# Reworking a nanobody against fluoroacetyl-CoA thioesterase

The surface this nanobody covered on fluoroacetyl-CoA thioesterase, from a Terrabacteria group organism, comprised a helix, the following loop and neighboring beta strands, mixing hydrophobic and charged side chains. All structures here, and all verdicts on binding, were computed rather than measured.

Target sequence: MSVFATPALVGLMEKAALSSVEPLLEQGTTTVGTRVDVKHLAATPVGMTVVATSRLVEVDGKRLVFEVEARDNVDLVGMGIHERFIVKTESFIRRVEDKLPKN

Starting nanobody: QVQLQESGGGLVQPGGSLRLSCAASGRISSTDLMSWFRQAPGKEREFVAVALGGGGKPFYADSVQGRFTVSRDDAKNTVYLQMNSLKPEDTAVYYCAIFSGWIGDGDSPYWGQGTQVTVSA

Predicted structure:
Amino acid sequence: MSVFATPALVGLMEKAALSSVEPLLEQGTTTVGTRVDVKHLAATPVGMTVVATSRLVEVDGKRLVFEVEARDNVDLVGMGIHERFIVKTESFIRRVEDKLPKN
Amino acid sequence: QVQLQESGGGLVQPGGSLRLSCAASGRISSTDLMSWFRQAPGKEREFVAVALGGGGKPFYADSVQGRFTVSRDDAKNTVYLQMNSLKPEDTAVYYCAIFSGWIGDGDSPYWGQGTQVTVSA
């Protein structure tokens, strides 16, 4: 039986945190993930819905700290801490693109 | 269900002060985010301030940092916005918004109906 993988759990929790804070950001900014410290507590069969939620618990300058959880309709599937950092979108993208070879 | 009612808006001269209140009815958790947004004519609604649950430090938009103070009284289910050193640019409808403390992708906050703040000589 295929089960919901831990990397997918982490991705779902990160998406919840990113989405939850987006309304609180100024135009031209976004957040990038900087730390994940989560536990995968229960198995979920592929095809069953898993819902992730987050709670913003600390803001320290540009650093944001979230509690994150995920549940299927039976169990608490995952929980932990996630950190994100506020960046200027254009500047961040340019710095990343500078790693690519030029044509 | 949660219903929100803002109050305290009005007309004020530049440099003046106003205090907004938003009372919530219904079930509110001390871990919910209690926040303020504003919308000026012809502009998108923008974030102003949020009081975090659990006693966390408030978070402000850069444009109001140092002039506005958000606070909450969990016993009264009320969030306040103290607005000092008001500028004509602060003229907008101010909305209270309550976000669930635990927010999933696609969740929406509860919104108030808004209160007008006008800063004019």

Numbering runs sequentially along each chain, not by an antibody scheme. Substitutions were always in the nanobody, and each candidate was compared with the incumbent, the best design so far, initially the starting sequence.

## Candidate 1

The binder with leucine 52 to glutamate, glycine 104 to aspartate and aspartate 105 to glycine was predicted to badly underperform the incumbent. Leu52 had rested against target Leu56 and Glu58, Gly104 had grazed target Ala52 and Thr53, and Asp105 had formed a salt bridge with target Lys15. No reliable pose emerged. Repulsion from Glu58 may have contributed, but the three effects were inseparable.

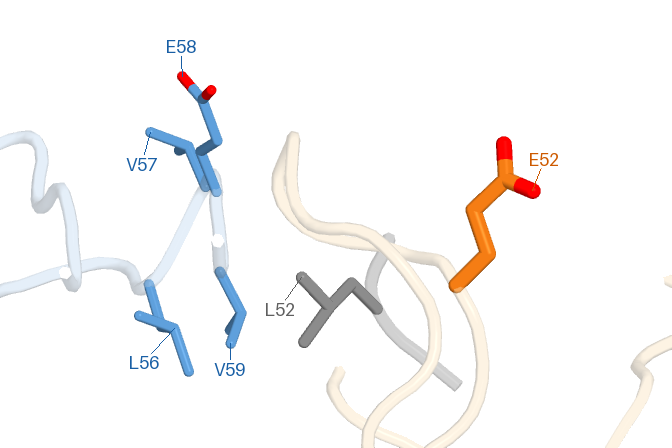
Leucine 52 to glutamate, overlaid on the earlier pose, with the old side chain gray, the new one orange and target Leu56 to Val59 blue. The close-ups each come from a single predicted structure, whose polar contacts are dashed; a bond that most other predictions lack is treated as absent in the text.

## Candidate 2

Looking at leucine 52 to glycine, the computed verdict was strongly unfavorable. Glycine removed the CDR2 side chain that had met target Leu56 and Glu58, and the nanobody's placement became uncertain. That packing probably helped anchor the loop.

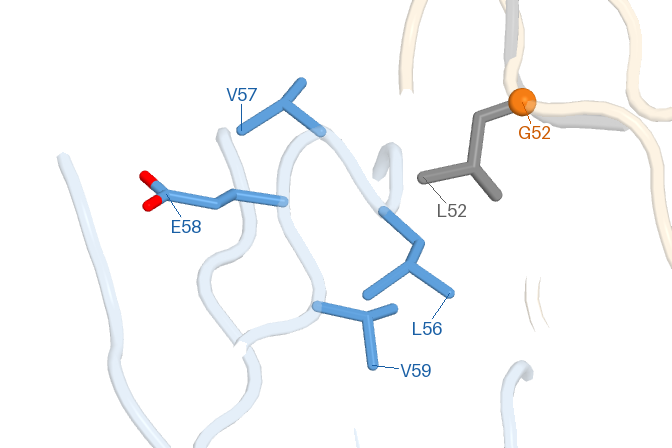
Leucine 52 to glycine, overlaid on the earlier pose beside target Leu56 and Glu58.

## Candidate 3

Next came phenylalanine 59 to aspartate: predicted to be far looser than the incumbent. The ring had lain against target Leu24, Val59 and Ile86. No dependable complex emerged, plausibly because a short, charged side chain was ill suited to this hydrophobic patch.

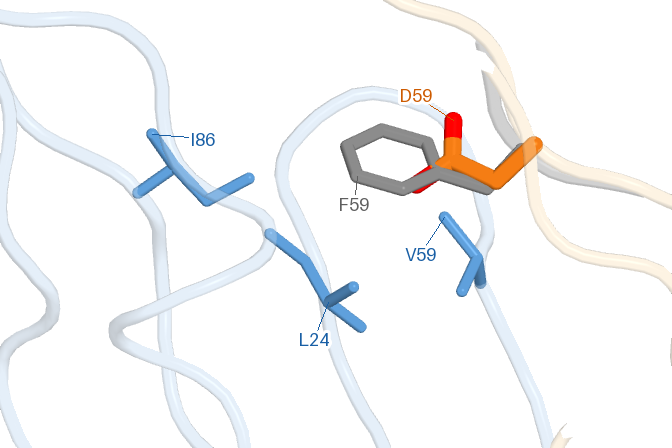
Phenylalanine 59 to aspartate, overlaid on the earlier pose beside target Leu24, Val59 and Ile86.

## Candidate 4

Modelled binding under phenylalanine 99 to leucine, glycine 101 to alanine and aspartate 105 to phenylalanine was severely impaired. In CDR3, Phe99 had contacted target Pro23, Gly101 had skimmed target Ser54 and Arg55, and Asp105 had made polar contacts with target Lys15 and Ser19. Without a trustworthy pose, no single cause could be assigned.

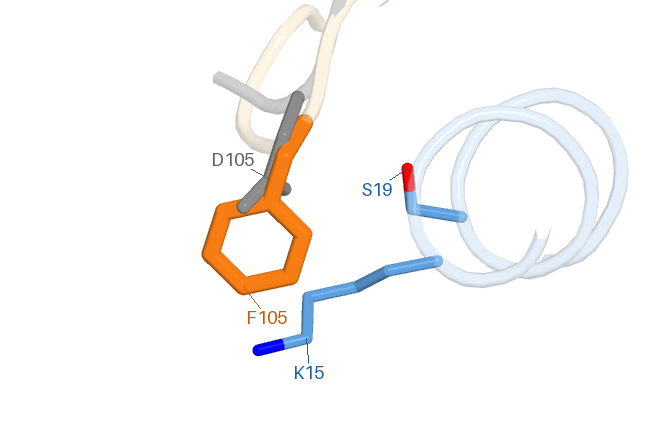
Aspartate 105 to phenylalanine beside target Lys15 and Ser19.

## Candidate 5

Together, valine 50 to arginine, phenylalanine 59 to isoleucine and glycine 101 to alanine were a large predicted loss. Val50 had lightly touched target Leu24, so arginine may have brought unwelcome bulk and charge to the patch under the binder's Phe59. The new contacts were unresolved, and either accompanying substitution could also have mattered.

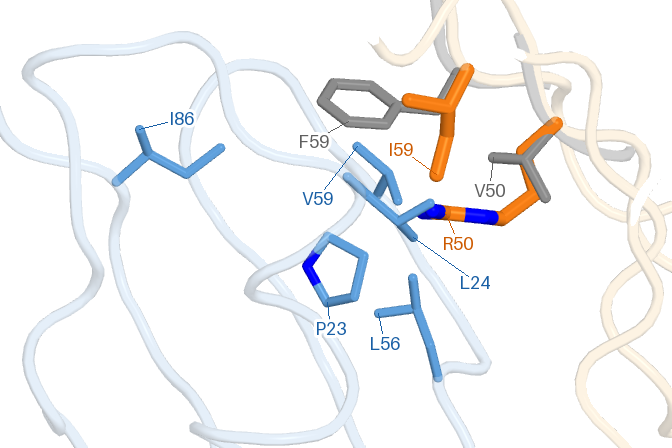
Phenylalanine 59 to isoleucine and valine 50 to arginine, overlaid on the earlier pose near target Leu24, Val59 and Ile86.

## Candidate 6

The binder with glycine 101 to leucine was predicted to fall far short of the incumbent. Gly101 had only brushed target Ser54 and Arg55, yet its replacement left no convincing pose. Perhaps leucine lacked room, or CDR3 needed a backbone shape that favored glycine.

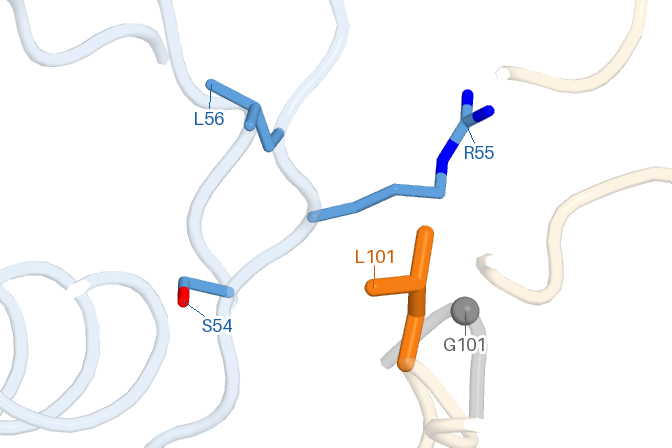
Glycine 101 to leucine, overlaid on the earlier pose beside target Ser54, Arg55 and Leu56.

## Candidate 7

For tryptophan 102 to threonine, the computed verdict was heavily unfavorable. The indole had spanned two target strands, covering Thr53, Ser54 and Arg55 on one and Glu67, Val68 and Glu69 on the other. The variant could not be placed reliably, and threonine was presumably too small to replace that broad face.

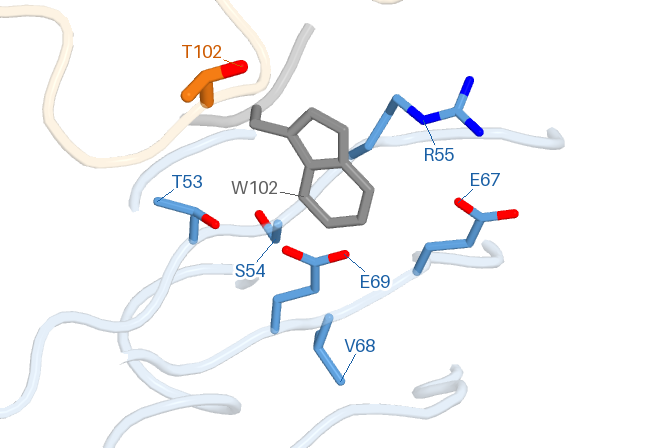
Tryptophan 102 to threonine, overlaid on the earlier pose beside target Thr53 to Arg55 and Glu67 to Glu69.

## Candidate 8

Next came glycine 104 to proline: expected to be much looser than the incumbent. Glycine's faint contact with target Ala52 and Thr53 did not explain this, and no clear pose emerged. Proline restricts the backbone and lacks an amide hydrogen, so it may have distorted CDR3.

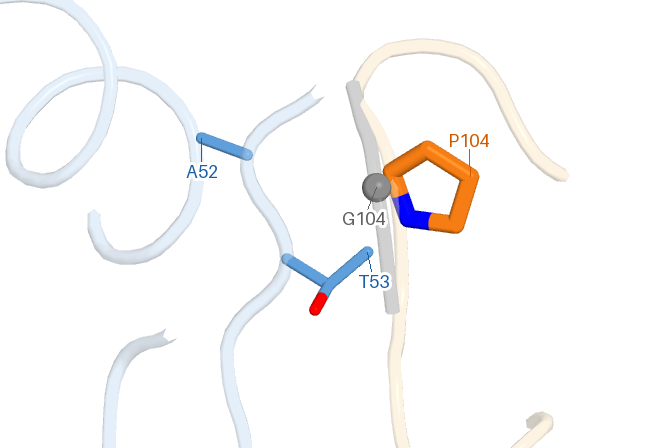
Glycine 104 to proline beside target Ala52 and Thr53.

## Candidate 9

Predicted binding under phenylalanine 59 to isoleucine alone was greatly impaired. The ring's contacts with target Leu24, Val59 and Ile86 gave way to an uncertain interface. Hydrophobicity was apparently insufficient: isoleucine, shorter and branched near the backbone, may have lacked the necessary reach or shape.

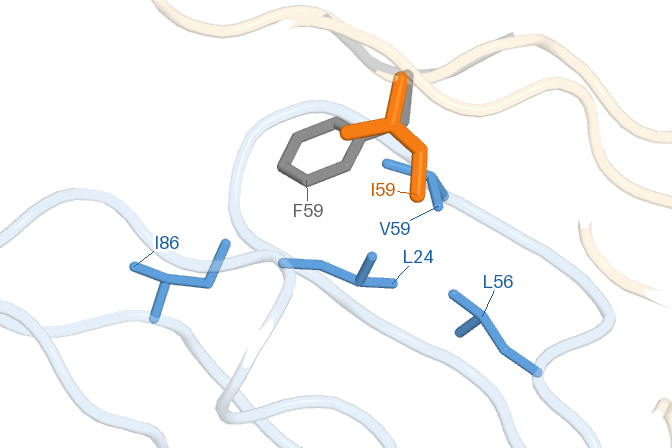
Phenylalanine 59 to isoleucine beside target Leu24, Val59 and Ile86.

## Candidate 10

Tryptophan 102 to alanine was a major loss for modelled binding. Only a methyl group replaced the side chain that had covered the target strands around Arg55 and Glu67, and no credible pose remained. Like threonine, alanine suggested that this position needed substantial surface area.

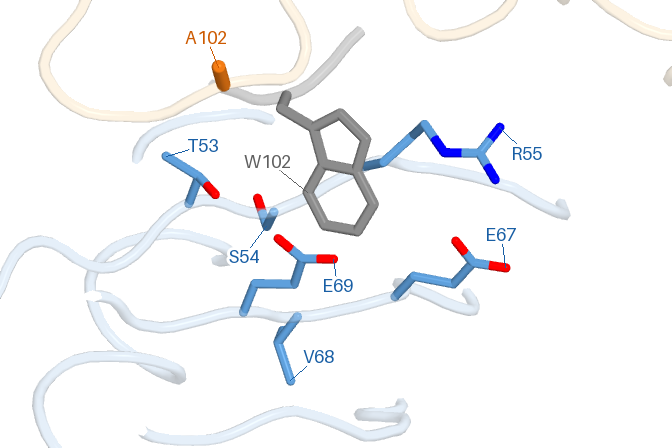
Tryptophan 102 to alanine, overlaid on the earlier pose beside target Thr53 to Arg55 and Glu67 to Glu69.

## Candidate 11

The binder with phenylalanine 59 to methionine, glycine 101 to aspartate and glycine 104 to proline was predicted to trail the incumbent by far. These touched both the target's Leu24 patch and its Ala52 to Arg55 strand, and the resulting contacts were indeterminate. Proline had already failed alone, so this said little about methionine.

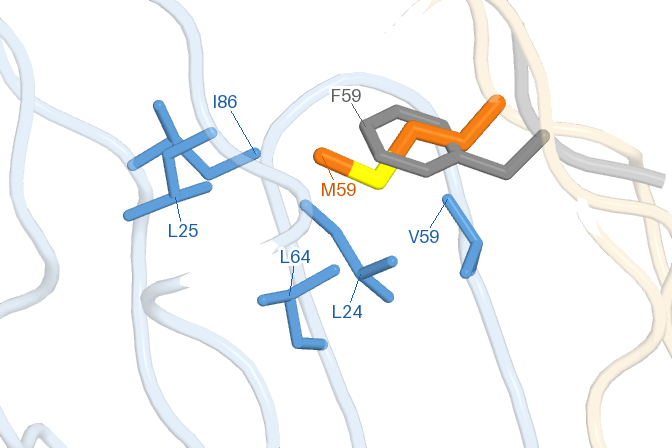
Phenylalanine 59 to methionine beside target Leu24, Val59 and Ile86.

## Candidate 12

Looking at leucine 52 to phenylalanine, the computed verdict was sharply unfavorable. Leucine had fitted against target Leu56 and Glu58, whereas the larger ring yielded no settled arrangement. Since glycine had also failed, the site seemed selective for size and shape.

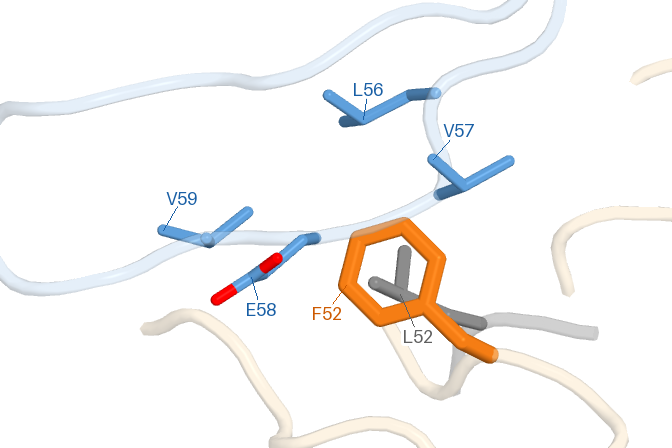
Leucine 52 to phenylalanine beside target Leu56 to Val59.

## Candidate 13

Next came phenylalanine 59 to tyrosine, tryptophan 102 to phenylalanine and glycine 104 to threonine: predicted to be far looser than the incumbent. They added a hydroxyl near target Leu24, shrank the ring over the strands and put a branched side chain near target Thr53. Any could have hurt, and the complex was too uncertain to interpret.

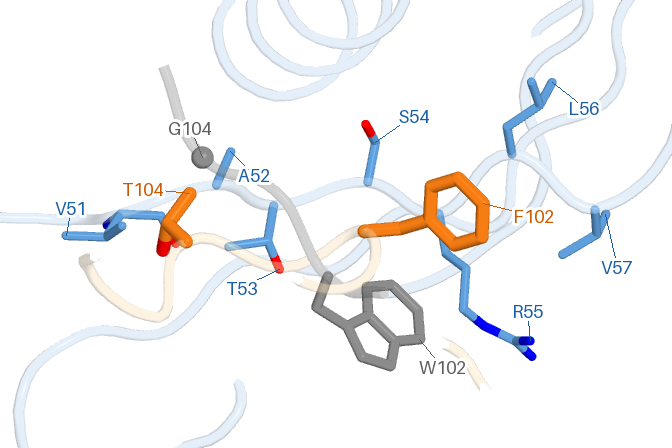
Tryptophan 102 to phenylalanine and glycine 104 to threonine, overlaid on the earlier pose along target Val51 to Val57.

## Candidate 14

Predicted binding under phenylalanine 59 to methionine, isoleucine 103 to leucine and serine 108 to leucine was improved. Met59, long and flexible, kept contact with target Leu24 and Val59 but not Ile86. Leu103, like isoleucine, leaned on target Ser20 and made a backbone-to-backbone hydrogen bond with target Ser54. Position 108 had no persistent target contact before or after. These contacts did not explain the gain, and no substitution could claim it alone. All three were carried forward in the new incumbent.

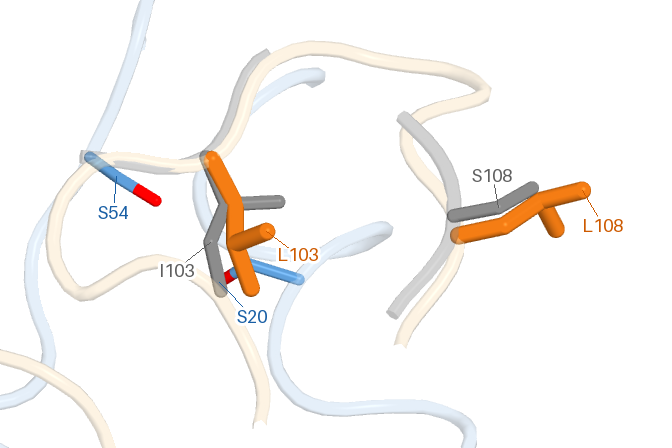
Isoleucine 103 to leucine and serine 108 to leucine, with target Ser20 and Ser54.

## Candidate 15

Leucine 103 to tyrosine was a gain for predicted binding. Tyr103 preserved the contact with target Ser20 and the backbone bond to Ser54, while extending to Ala16 and Ser19. Those small helix residues plausibly offered a good bed for a flat ring. The binder's Asp105 lost its salt bridge to target Lys15 and hydrogen bond to Ser19, apparently an affordable trade. This candidate became the incumbent.

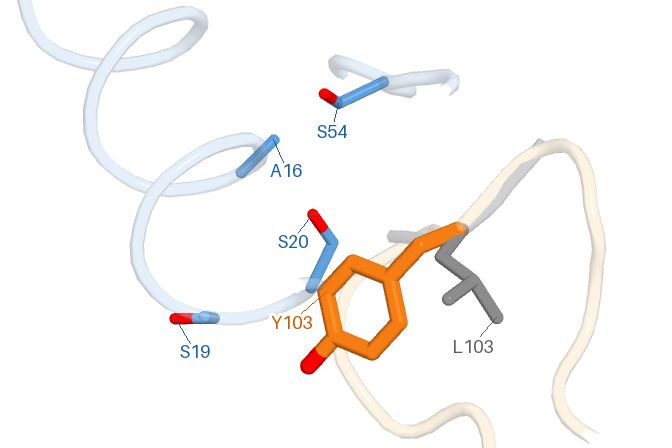
Leucine 103 to tyrosine beside target Ala16, Ser19, Ser20 and Ser54.

## Candidate 16

The binder with threonine 31 to tyrosine, methionine 59 to isoleucine and tryptophan 102 to serine was predicted to greatly underperform the incumbent. Thr31 had only grazed target Arg55, whereas Met59 had covered the hydrophobic patch and Trp102 the strands. No reliable pose survived. Earlier single substitutions made positions 59 and 102 the likelier causes.

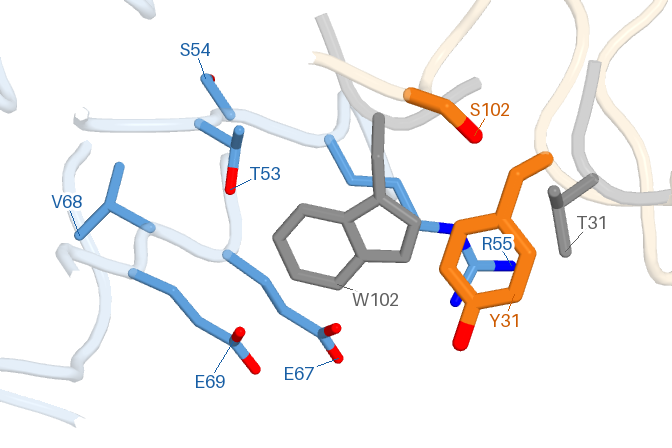
Tryptophan 102 to serine and threonine 31 to tyrosine, overlaid on the earlier pose near target Thr53 to Arg55 and Glu67 to Glu69.

## Candidate 17

For leucine 52 to serine, lysine 57 to glutamine and tyrosine 103 to tryptophan, the computed verdict was strongly unfavorable. Leu52 had met target Leu56, Glu58 and Val59, Lys57 had brushed target Val59 and Asp60, and Tyr103 had covered the helix. The new interface was unresolved. Losing leucine may have sufficed, leaving tryptophan's suitability open.

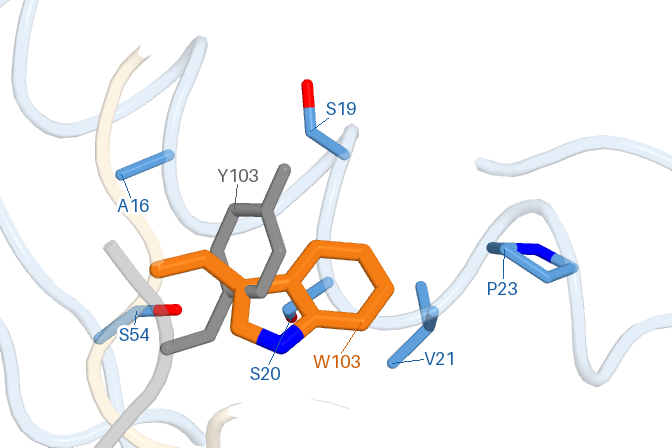
Tyrosine 103 to tryptophan beside target Ala16, Ser19, Ser20 and Ser54.

## Candidate 18

Next came isoleucine 28 to threonine, methionine 59 to phenylalanine and tyrosine 103 to isoleucine: expected to be much looser than the incumbent. Position 28 made no lasting target contact either way. Phe59 touched target Val59 and Ile86 but lost Leu24, while Ile103 kept target Ser20 and the Ser54 bond but lost Ala16 and Ser19. The binder's Ala61 also left target Glu26. Asp105 regained its bonds to target Lys15 and Ser19, which apparently could not offset the combined losses.

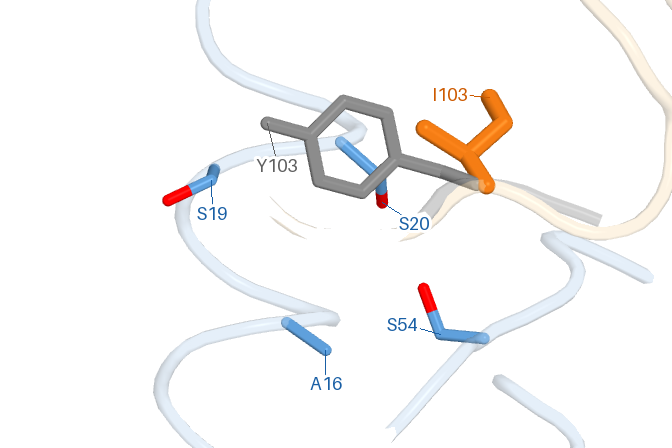
Tyrosine 103 to isoleucine beside target Ala16, Ser19, Ser20 and Ser54.

## What the predictions favored

Candidate 15 was best overall, with far better predicted binding than the start and a confidently modelled interface. It carried Met59, Tyr103 and Leu108.

Final sequence: QVQLQESGGGLVQPGGSLRLSCAASGRISSTDLMSWFRQAPGKEREFVAVALGGGGKPMYADSVQGRFTVSRDDAKNTVYLQMNSLKPEDTAVYYCAIFSGWYGDGDLPYWGQGTQVTVSA

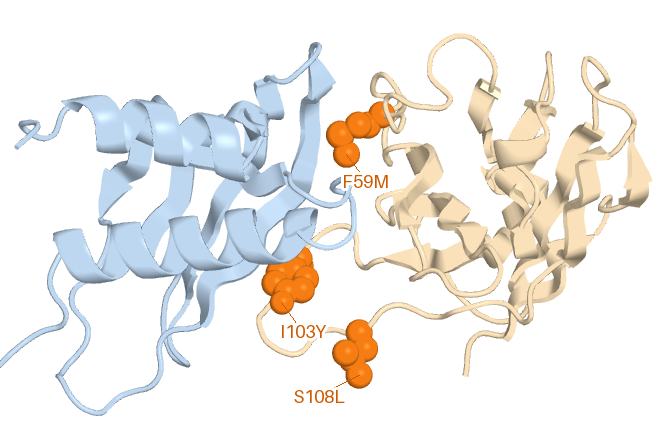
The final complex, with the target pale blue, the binder pale orange and side chains differing from the start as orange spheres.

In CDR3, the predictions favored a broad tryptophan at 102 across the target strands and tyrosine at 103 against the helix, its backbone bonded to target Ser54. In CDR2, they favored a medium-sized leucine at 52 and a long hydrophobic side chain at 59, methionine in the best design.

The binder's Phe37, Phe47 and Phe99 covered the target's Pro23 and Leu24 patch, while its Asp62 hydrogen-bonded to target Glu26, despite their like charges, and formed a salt bridge with target Lys62. None of these binder positions was tested alone, nor was Leu108.

The predictions argued against shrinking Trp102, using glycine or phenylalanine at 52, placing aspartate or isoleucine at 59, and replacing Gly101 with leucine or Gly104 with proline. Overall, they favored well-fitted hydrophobic and aromatic side chains, with both glycines retained, even at the cost of the salt bridge to target Lys15.